User: I want to learn what makes a binder better against one particular protein. These are the sequences.
Target, a bacterial DUF4202 domain-containing protein (possibly one domain of it): MINAQRLDATLAAFDTANLQDPNTEIVDGKVVAKEWIYGQRMSARLAQFCPHASDPLQLAARSQHICRWKIPRSDYPMDRTGYKKWRLDLAQMHGDIAGEIMASQGYEDAVIARVKDLLLKRSLKRDEEVQTLEDVICLVFIEFYLEDFAGKHEEAKLIDIIRKTWNKMSPTGHTAALTLPLNDKMLTLVSKALSPDN
Starting design, a 77-residue minibinder: SSLEELRELREKIKNVLAEIERRLSSFRSESEVEEALRELSRKYGLEDSGFSEQVESLFEAILKTYRQIREALEKNQ

The two are predicted to dock like this:
């Protein structure tokens, strides 16, 4: 009971941080902070995908992109090495911010370390919760972010991205992806990516 | 078209998941789940799908879910 109240308070604190995002998105006719809505989408998908998710997994899902705008991609060389460094710095910052907020809510160091392990995808092949988080990340991308990506790339590249995304997911993730509420344009891309005669 | 085939597969998946969920508490073994999946595969024509890898993923996901439920029940006994 006390742990449920602390979980909710901590998730709300992550939201408070993400509401500072100067970048916005229009959702159902309303202007919302971009990283705030990302956190909401992650939590909603996790609840549907894994209804009995542990508290650390719920915390990791909501904080996956916490304060992402603070480390802009443009601060890094526009090459593969720069991209990888940017992603590492992001993951470290997400863990540090989530950990500081969790500490302020009274979480023990062991629980904070667990959330950081999930955010950094440590032991991906052996840790089912890291795989579950990966599944949810992929599902949220396909459902909410693929279409924006599709406007920026050629079809062959989009098919490749979808295939790579698909290959990251577990069989449970694949099943969930097949039931996502996608529009016809996105369904067409997915059908091409999954076609066995490609 | 592959879009129409995917739409059909999505509906079949929803039907299979709904039927498995309804029967989930009555299964007594993994073998019974496998038999139900074969029955449902024939019922909904999944054996003829052009998306055979996705059908395999569906069955793997259902069996994994069942194993997790069995493990949870064993821990509580």
């Amino acid at each position: 009971m006390i742990n449920a109240q602390r979980l909710d308070a901590t998730l709300a604190a992550f939201d408070t941080a993400n509401l500072q995002d100067p970048n916005t998105e229009i959702v159902d006719g309303k202007v919302v902070a971009k990283e705030w809505i990302y956190g909401q989408r992650m939590s909603a998908r996790l609840a549907q995908f894994c209804p009995h998710a542990s508290d650390p997994l719920q915390l990791a899902a909501r904080s996956q992109h916490i304060c992402r705008w603070k480390i802009p991609r443009s601060d890094y060389p526009m090459d593969r090495t720069g991209y990888k460094k940017w992603r590492l710095d992001l993951a470290q910052m997400h863990g540090d911010i989530a950990g500081e907020i969790m500490a302020s809510q009274g979480y023990e160091d062991a629980v904070i370390a667990r959330v950081k392990d999930l955010l950094l995808k440590r032991s991906l092949k052996r840790d089912e919760e890291v795989q579950t988080l990966e599944d949810v990340i992929c599902l949220v991308f396909i459902e909410f972010y693929l279409e924006d990506f599709a406007g920026k790339h050629e079809e062959a590249k989009l098919i490749d991205i979808i295939r790579k995304t698909w290959n990251k997911m577990s069989p449970t993730g694949h099943t969930a992806a097949l039931t996502l509420p996608l529009n016809d344009k996105m369904l067409t891309l997915v059908s091409k990516a999954l076609s066995p005669d490609n | 078209s592959s879009l129409e085939e995917l739409r059909e597969l999505r509906e079949k998946i929803k039907n299979v998941l709904a039927e498995i969920e309804r029967r989930l508490s009555s299964f007594r073994s993994e073998s019974e789940v496998e038999e139900a999946l074969r029955e449902l595969s024939r019922k909904y024509g999944l054996e003829d799908s052009g998306f055979s890898e996705q059908v395999e993923s569906l069955f793997e996901a259902i069996l994994k879910t069942y194993r997790q439920i069995r493990e949870a029940l064993e821990k509580n006994q």
Where does the binder sit?

Reply: Its helix 1 and helix 3, plus a loop residue, Phe51, lie against a mostly helical stretch of the target. Helix 1 meets target residues from Thr175 to Ser191, including Leu178, Asp184, Leu187 and Val190. Helix 3 covers Pro171, Thr172 and His174, and reaches Leu178 and Leu194. The structures and the verdicts alike are computed: they express how good an interface is predicted to be, and no experiment backs them.

User: Take L3D first. Leu3 is on helix 1 and packs against the target's Leu187. What does aspartate do there?

Reply: It is expected to hurt binding badly, so the starting design remains the working design. Asp3 has no reliably modelled position, so its contacts can't be described. A likely reason is that a charged side chain is a poor partner for greasy Leu187.

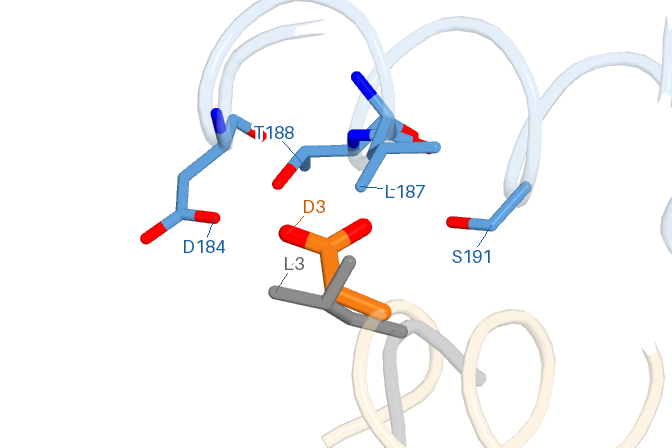
L3D, with the old side chain in gray, the new one in orange and target residues Asp184, Leu187, Thr188 and Ser191 in blue; the variant is laid onto the earlier design's pose. Each close-up shows one of several predicted models, with close polar atoms joined by dashes; the discussion ignores those that don't recur across predictions.

User: The next candidate is I13V. Ile13, also on helix 1, packs against the target's Leu178. Does trimming it matter?

Reply: The modelled interface improves, and I13V joins the working design. Val13 itself only grazes the target's Thr175, Leu178 and Thr179, but the binder's Leu9 now packs on Leu178. Perhaps the smaller side chain lets its neighbor in, though the contacts don't settle it.

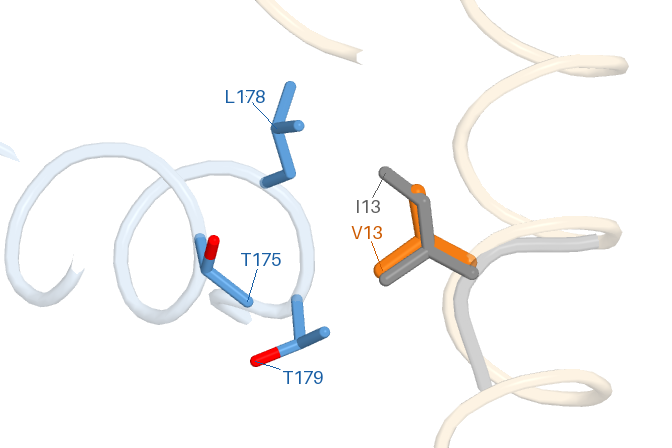
I13V beside target residues Thr175, Leu178 and Thr179.

User: Now two substitutions at the start of helix 1, S2I and L6F. Ser2 hydrogen-bonds to the target's Ser191, while Leu6 packs on Val190 and Ser191. What happens?

Reply: Predicted affinity increases, and both are kept. Ile2 packs on the target's Ser191 and Ser195. Phe6 spreads across Leu178, Leu187, Val190, Ser191 and Leu194. Elsewhere, the binder's Lys14 gains contact with Thr179 and Glu53 forms a salt bridge with Arg163, while Leu9 loses Leu178. The larger greasy surface probably helps, but the pair can't be separated.

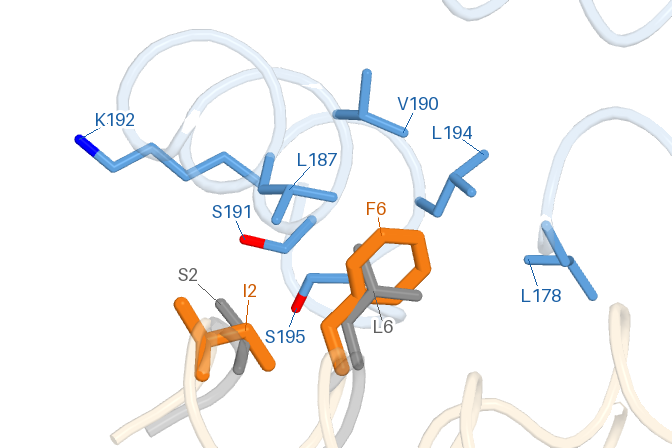
S2I and L6F beside target residues Leu178, Leu187, Val190, Ser191, Lys192, Leu194 and Ser195.

User: What about L17A with F51Y? Leu17, on helix 1, packs on the target's Thr175; Phe51, in the loop, packs on Leu194.

Reply: Together they are predicted to impair binding severely, and the working design stays as it was. Ala17 has no steady contact with the target. Tyr51 packs on Pro196 instead of Leu194, and the binder's Gln54 swaps Leu194 for Trp166. Lost greasy contact is a plausible cause, but neither substitution can be blamed alone.

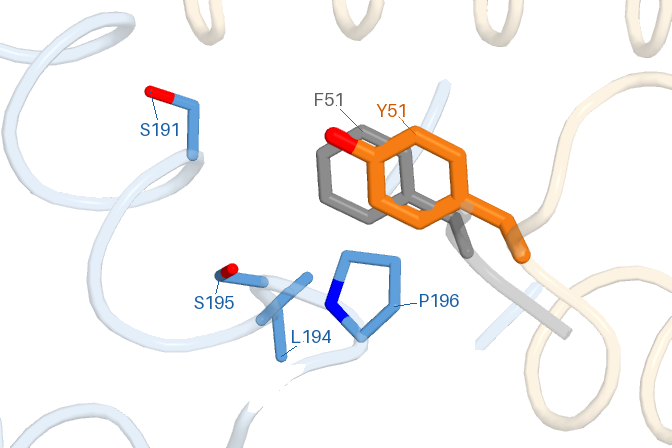
F51Y beside target residues Ser191, Leu194, Ser195 and Pro196.

User: Phe51 comes up again in R10Y plus F51S. Arg10, on helix 1, packs on the target's Leu178 and Leu187, and its side chain hydrogen-bonds to the backbone of Leu178 and Leu180. How does this pair fare?

Reply: The predicted effect is strongly negative, and neither is carried forward. The model places neither new residue with confidence. Tyrosine lacks arginine's charge and serine lacks phenylalanine's bulk, so either loss could contribute.

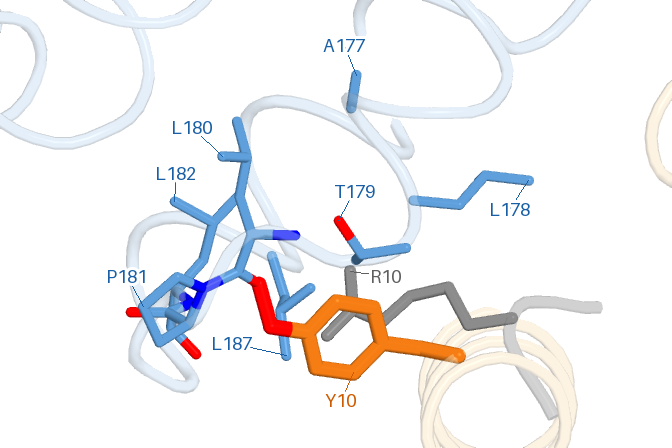
R10Y beside target residues Ala177, Leu178, Thr179, Leu180, Pro181, Leu182 and Leu187.

User: Next come I2L and E56K. Ile2 packs on the target's Ser191 and Ser195; Glu56, on helix 3, has no steady contact with it. Any effect?

Reply: The pair is expected to help, and both enter the working design. Leu2 keeps both serines and adds the target's Lys192. Lys56 still touches nothing steadily, and the salt bridge from the binder's Glu53 to Arg163 disappears. Leucine's wider contact may contribute, but the role of Lys56 is unclear.

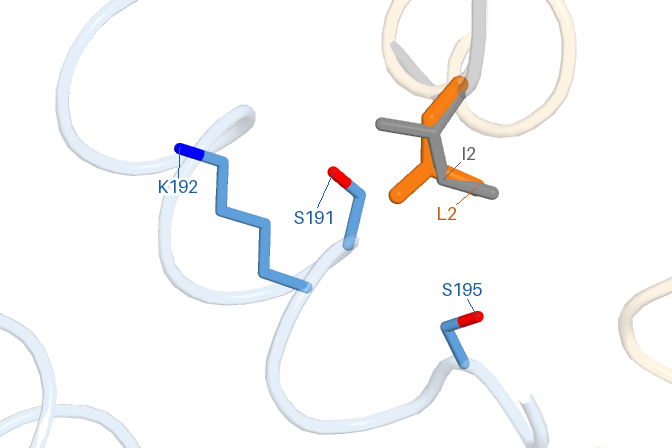
I2L beside target residues Ser191, Lys192 and Ser195.

User: Now Arg10 by itself, as R10L. Could leucine keep the greasy contacts with Leu178 and Leu187 and do without the hydrogen bonds?

Reply: Predicted affinity decreases sharply, so Arg10 stays. Leu10 still packs on the target's Leu178 but loses Leu187 and the hydrogen bonds to the backbone of Leu178 and Leu180. The binder's Lys14 also loses Thr179, and Gln54 loses Leu178. Leucine can't form those side-chain hydrogen bonds, which probably accounts for much of the damage.

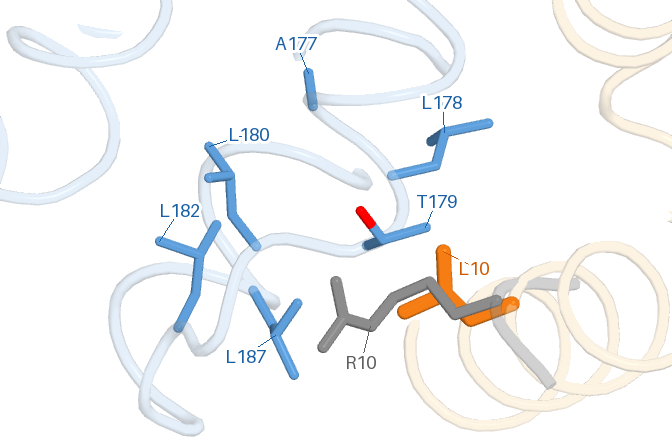
R10L beside target residues Ala177, Leu178, Thr179, Leu180, Leu182 and Leu187.

User: And E71A? Glu71 is on helix 3, with no steady contact with the target.

Reply: Binding is predicted to stay about the same, and the substitution is not adopted. Ala71 makes no steady contact either, which fits a position that takes little part in the interface.

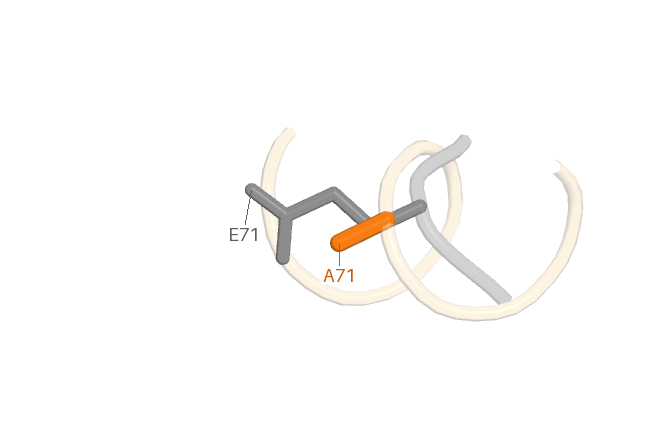
E71A, with no target residue close enough to be drawn.

User: The next candidate joins F6H and E60P. Phe6 packs across the target's Leu178, Leu187, Val190, Ser191 and Leu194; Glu60, on helix 3, packs on Pro171. What then?

Reply: The modelled interface deteriorates drastically, and the working design is unchanged. Neither new residue has a dependable position. Histidine is more polar than phenylalanine, and proline tends to disrupt helices; either could be responsible.

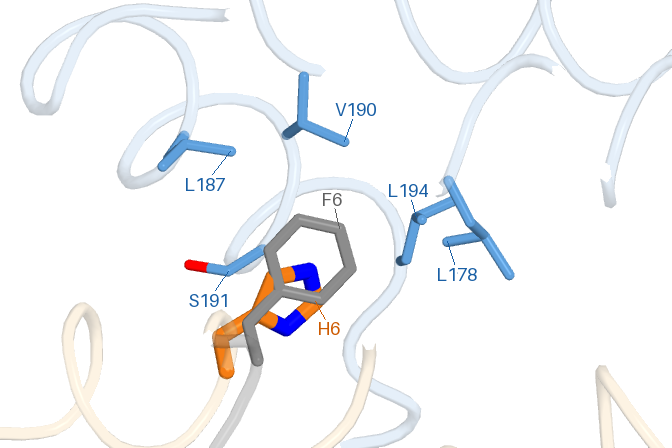
F6H, laid onto the earlier design's pose, beside target residues Leu178, Leu187, Val190, Ser191 and Leu194.

User: Back to Leu3 and its contact with the target's Leu187. How about L3S, which is small and uncharged?

Reply: It is expected to hurt binding badly, and Leu3 is retained. Ser3 hydrogen-bonds to the target's Thr188 but no longer packs on Leu187. That hydrogen bond apparently doesn't make up for the lost greasy contact.

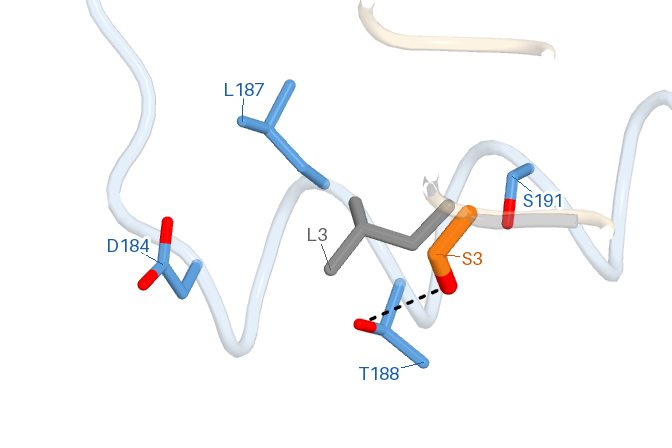
L3S beside target residues Asp184, Leu187, Thr188 and Ser191.

User: On helix 3, S57D. Ser57 packs on the target's Pro171 and His174, and hydrogen-bonds to His174. Does a negative charge suit this spot?

Reply: It is predicted to improve binding, and Asp57 joins the working design. It keeps all those contacts, and its backbone gains a hydrogen bond to the target's Thr175, although the binder's Ala61 loses Pro171. The acid may also suit nearby His174, which can carry positive charge.

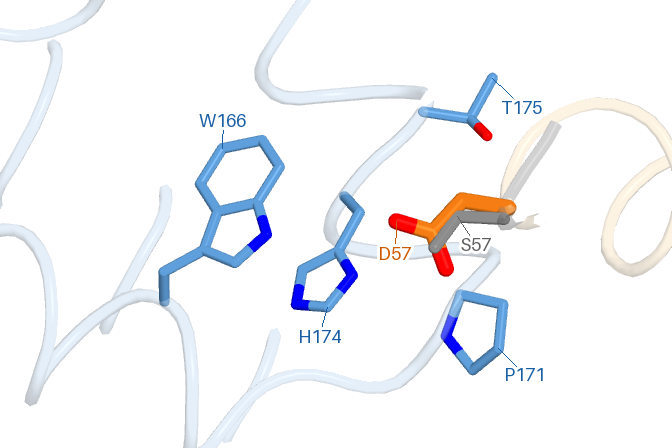
S57D beside target residues Trp166, Pro171, His174 and Thr175.

User: What if two greasy residues on helix 1 become acids, L2E and F6E? Leu2 packs on the target's Ser191, Lys192 and Ser195, and Phe6 on its Leu178, Leu187, Val190, Ser191 and Leu194.

Reply: The predicted effect is heavily negative, and both originals stay. Neither glutamate is placed with confidence. Charge sits poorly against the leucines and valine around position 6, though the shares of the two substitutions can't be told apart.

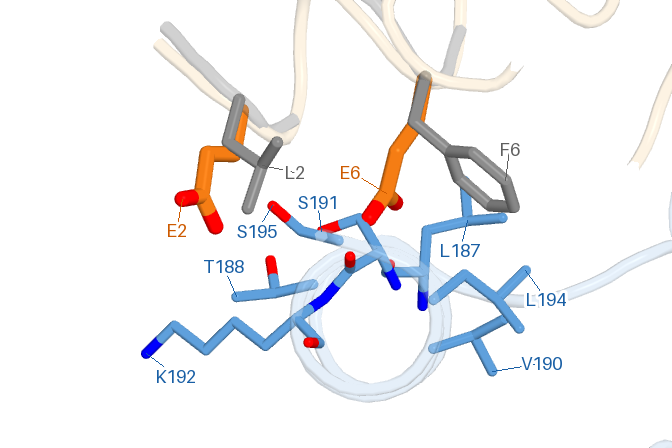
L2E and F6E, laid onto the earlier design's pose, beside target residues Leu187, Thr188, Val190, Ser191, Lys192, Leu194 and Ser195.

User: Leu3 once more, this time as L3I. Is another greasy side chain good enough against Leu187?

Reply: The prediction is essentially level, so the working design keeps leucine. Ile3 still packs on the target's Leu187 and also touches Thr188. Similar size and greasiness probably explain the tie.

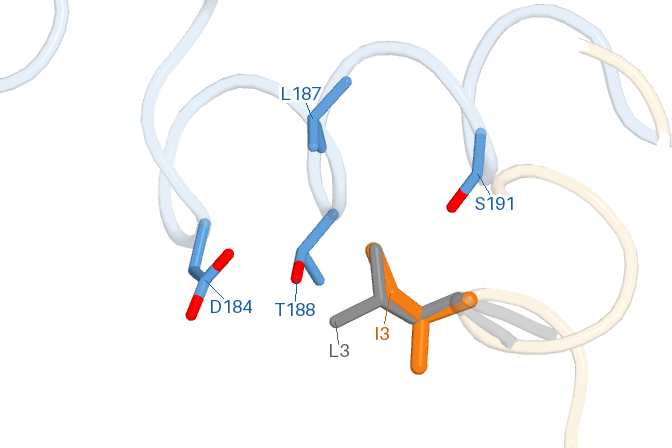
L3I beside target residues Asp184, Leu187, Thr188 and Ser191.

User: Now three on helix 3: F59I, I69Y and A72L. None of the old residues has a steady contact with the target. Can they matter?

Reply: As a set they are expected to help, and all three are carried forward. Leu72 now packs on the target's His52, and the binder's Ala61 gains Thr175. Ile59 and Tyr69 still make no steady contact. The new reach of Leu72 may contribute, but the set can't be divided.

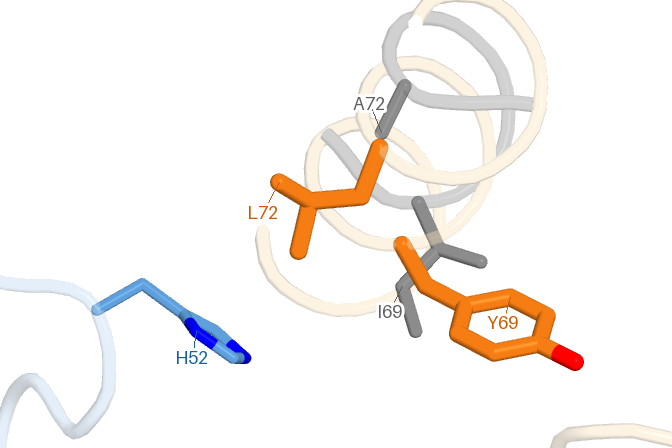
I69Y and A72L beside target residue His52.

User: Then G50P, in the loop. Gly50 only grazes the target's Pro196. Does stiffening the loop help?

Reply: No real change is predicted, and Gly50 stays. Pro50 grazes Pro196 just as lightly, so the interface has little reason to respond.

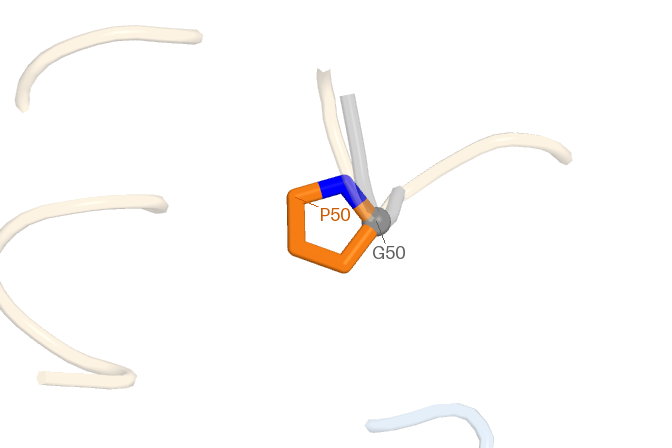
G50P, with no target residue close enough to be drawn.

User: What about L9H with A61I? Leu9, on helix 1, packs on the target's Leu178; Ala61, on helix 3, packs on Thr172 and Thr175.

Reply: This pair is predicted to impair binding severely, and it is not adopted. His9 merely grazes Leu178, while Ile61 keeps both threonines. The binder also loses Val13's contact with Leu178, Asp57's backbone hydrogen bond to Thr175 and Leu72's contact with His52. A more polar residue facing Leu178 is one likely cause, but the bulkier Ile61 can't be cleared.

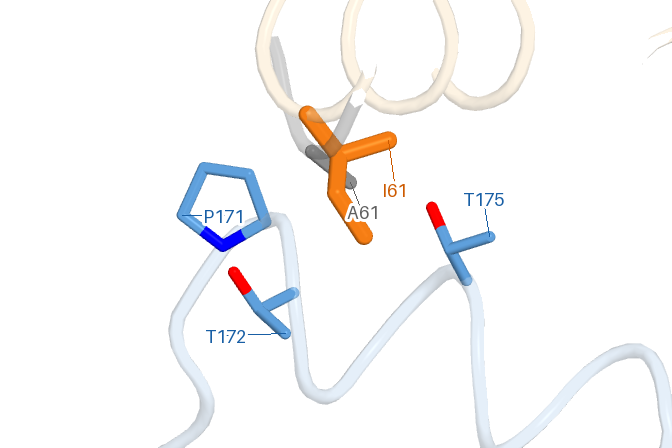
A61I beside target residues Pro171, Thr172 and Thr175.

User: So which design comes out on top?

Reply: The working design that took in F59I, I69Y and A72L. Compared with the start it also carries S2L, L6F, I13V, E56K and S57D, and its predicted binding is far better, with a confidently modelled interface.
Best design: SLLEEFRELREKVKNVLAEIERRLSSFRSESEVEEALRELSRKYGLEDSGFSEQVKDLIEAILKTYRQYRELLEKNQ

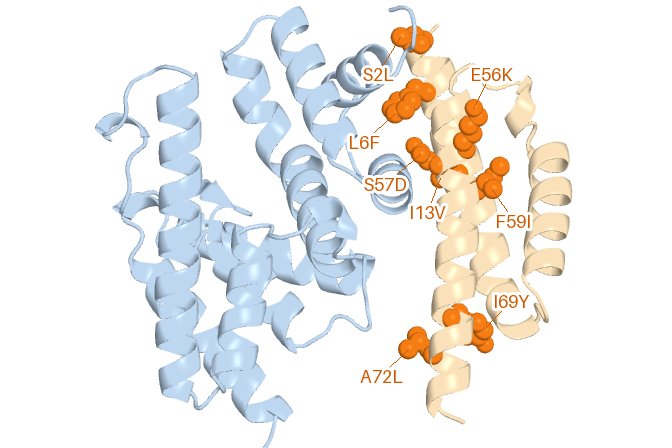
The whole complex, with the target in pale blue, the binder in pale orange and the side chains that differ from the start as orange spheres.

User: What does this target want from a binder, then?

Reply: The predictions favor a greasy face on helix 1 with one well-placed arginine. Position 3 needs a greasy side chain against the target's Leu187: leucine and isoleucine come out level, while aspartate and serine fare far worse. Position 10 needs arginine, whose side chain reaches the backbone of Leu178 and Leu180; leucine alone fails there, and tyrosine fails in a pair. At position 13, valine is favored over isoleucine.

Other lessons are less certain because substitutions came together. Phenylalanine at 6 and leucine at 2 look favorable, and polar or charged replacements there appear only in failing pairs. Keeping Leu9, Leu17 and Phe51 is likewise prudent rather than proven.

On helix 3, aspartate at 57 is favored beside Pro171, His174 and Thr175. Leucine at 72 may help by reaching His52. Glu60 and Ala61 are best left alone, since their replacements were modelled only in failing pairs. Positions 50 and 71 seem tolerant of the one change tried at each. Above all, avoid putting charge or small polar groups against Leu187, or giving up Arg10's hydrogen bonds for grease.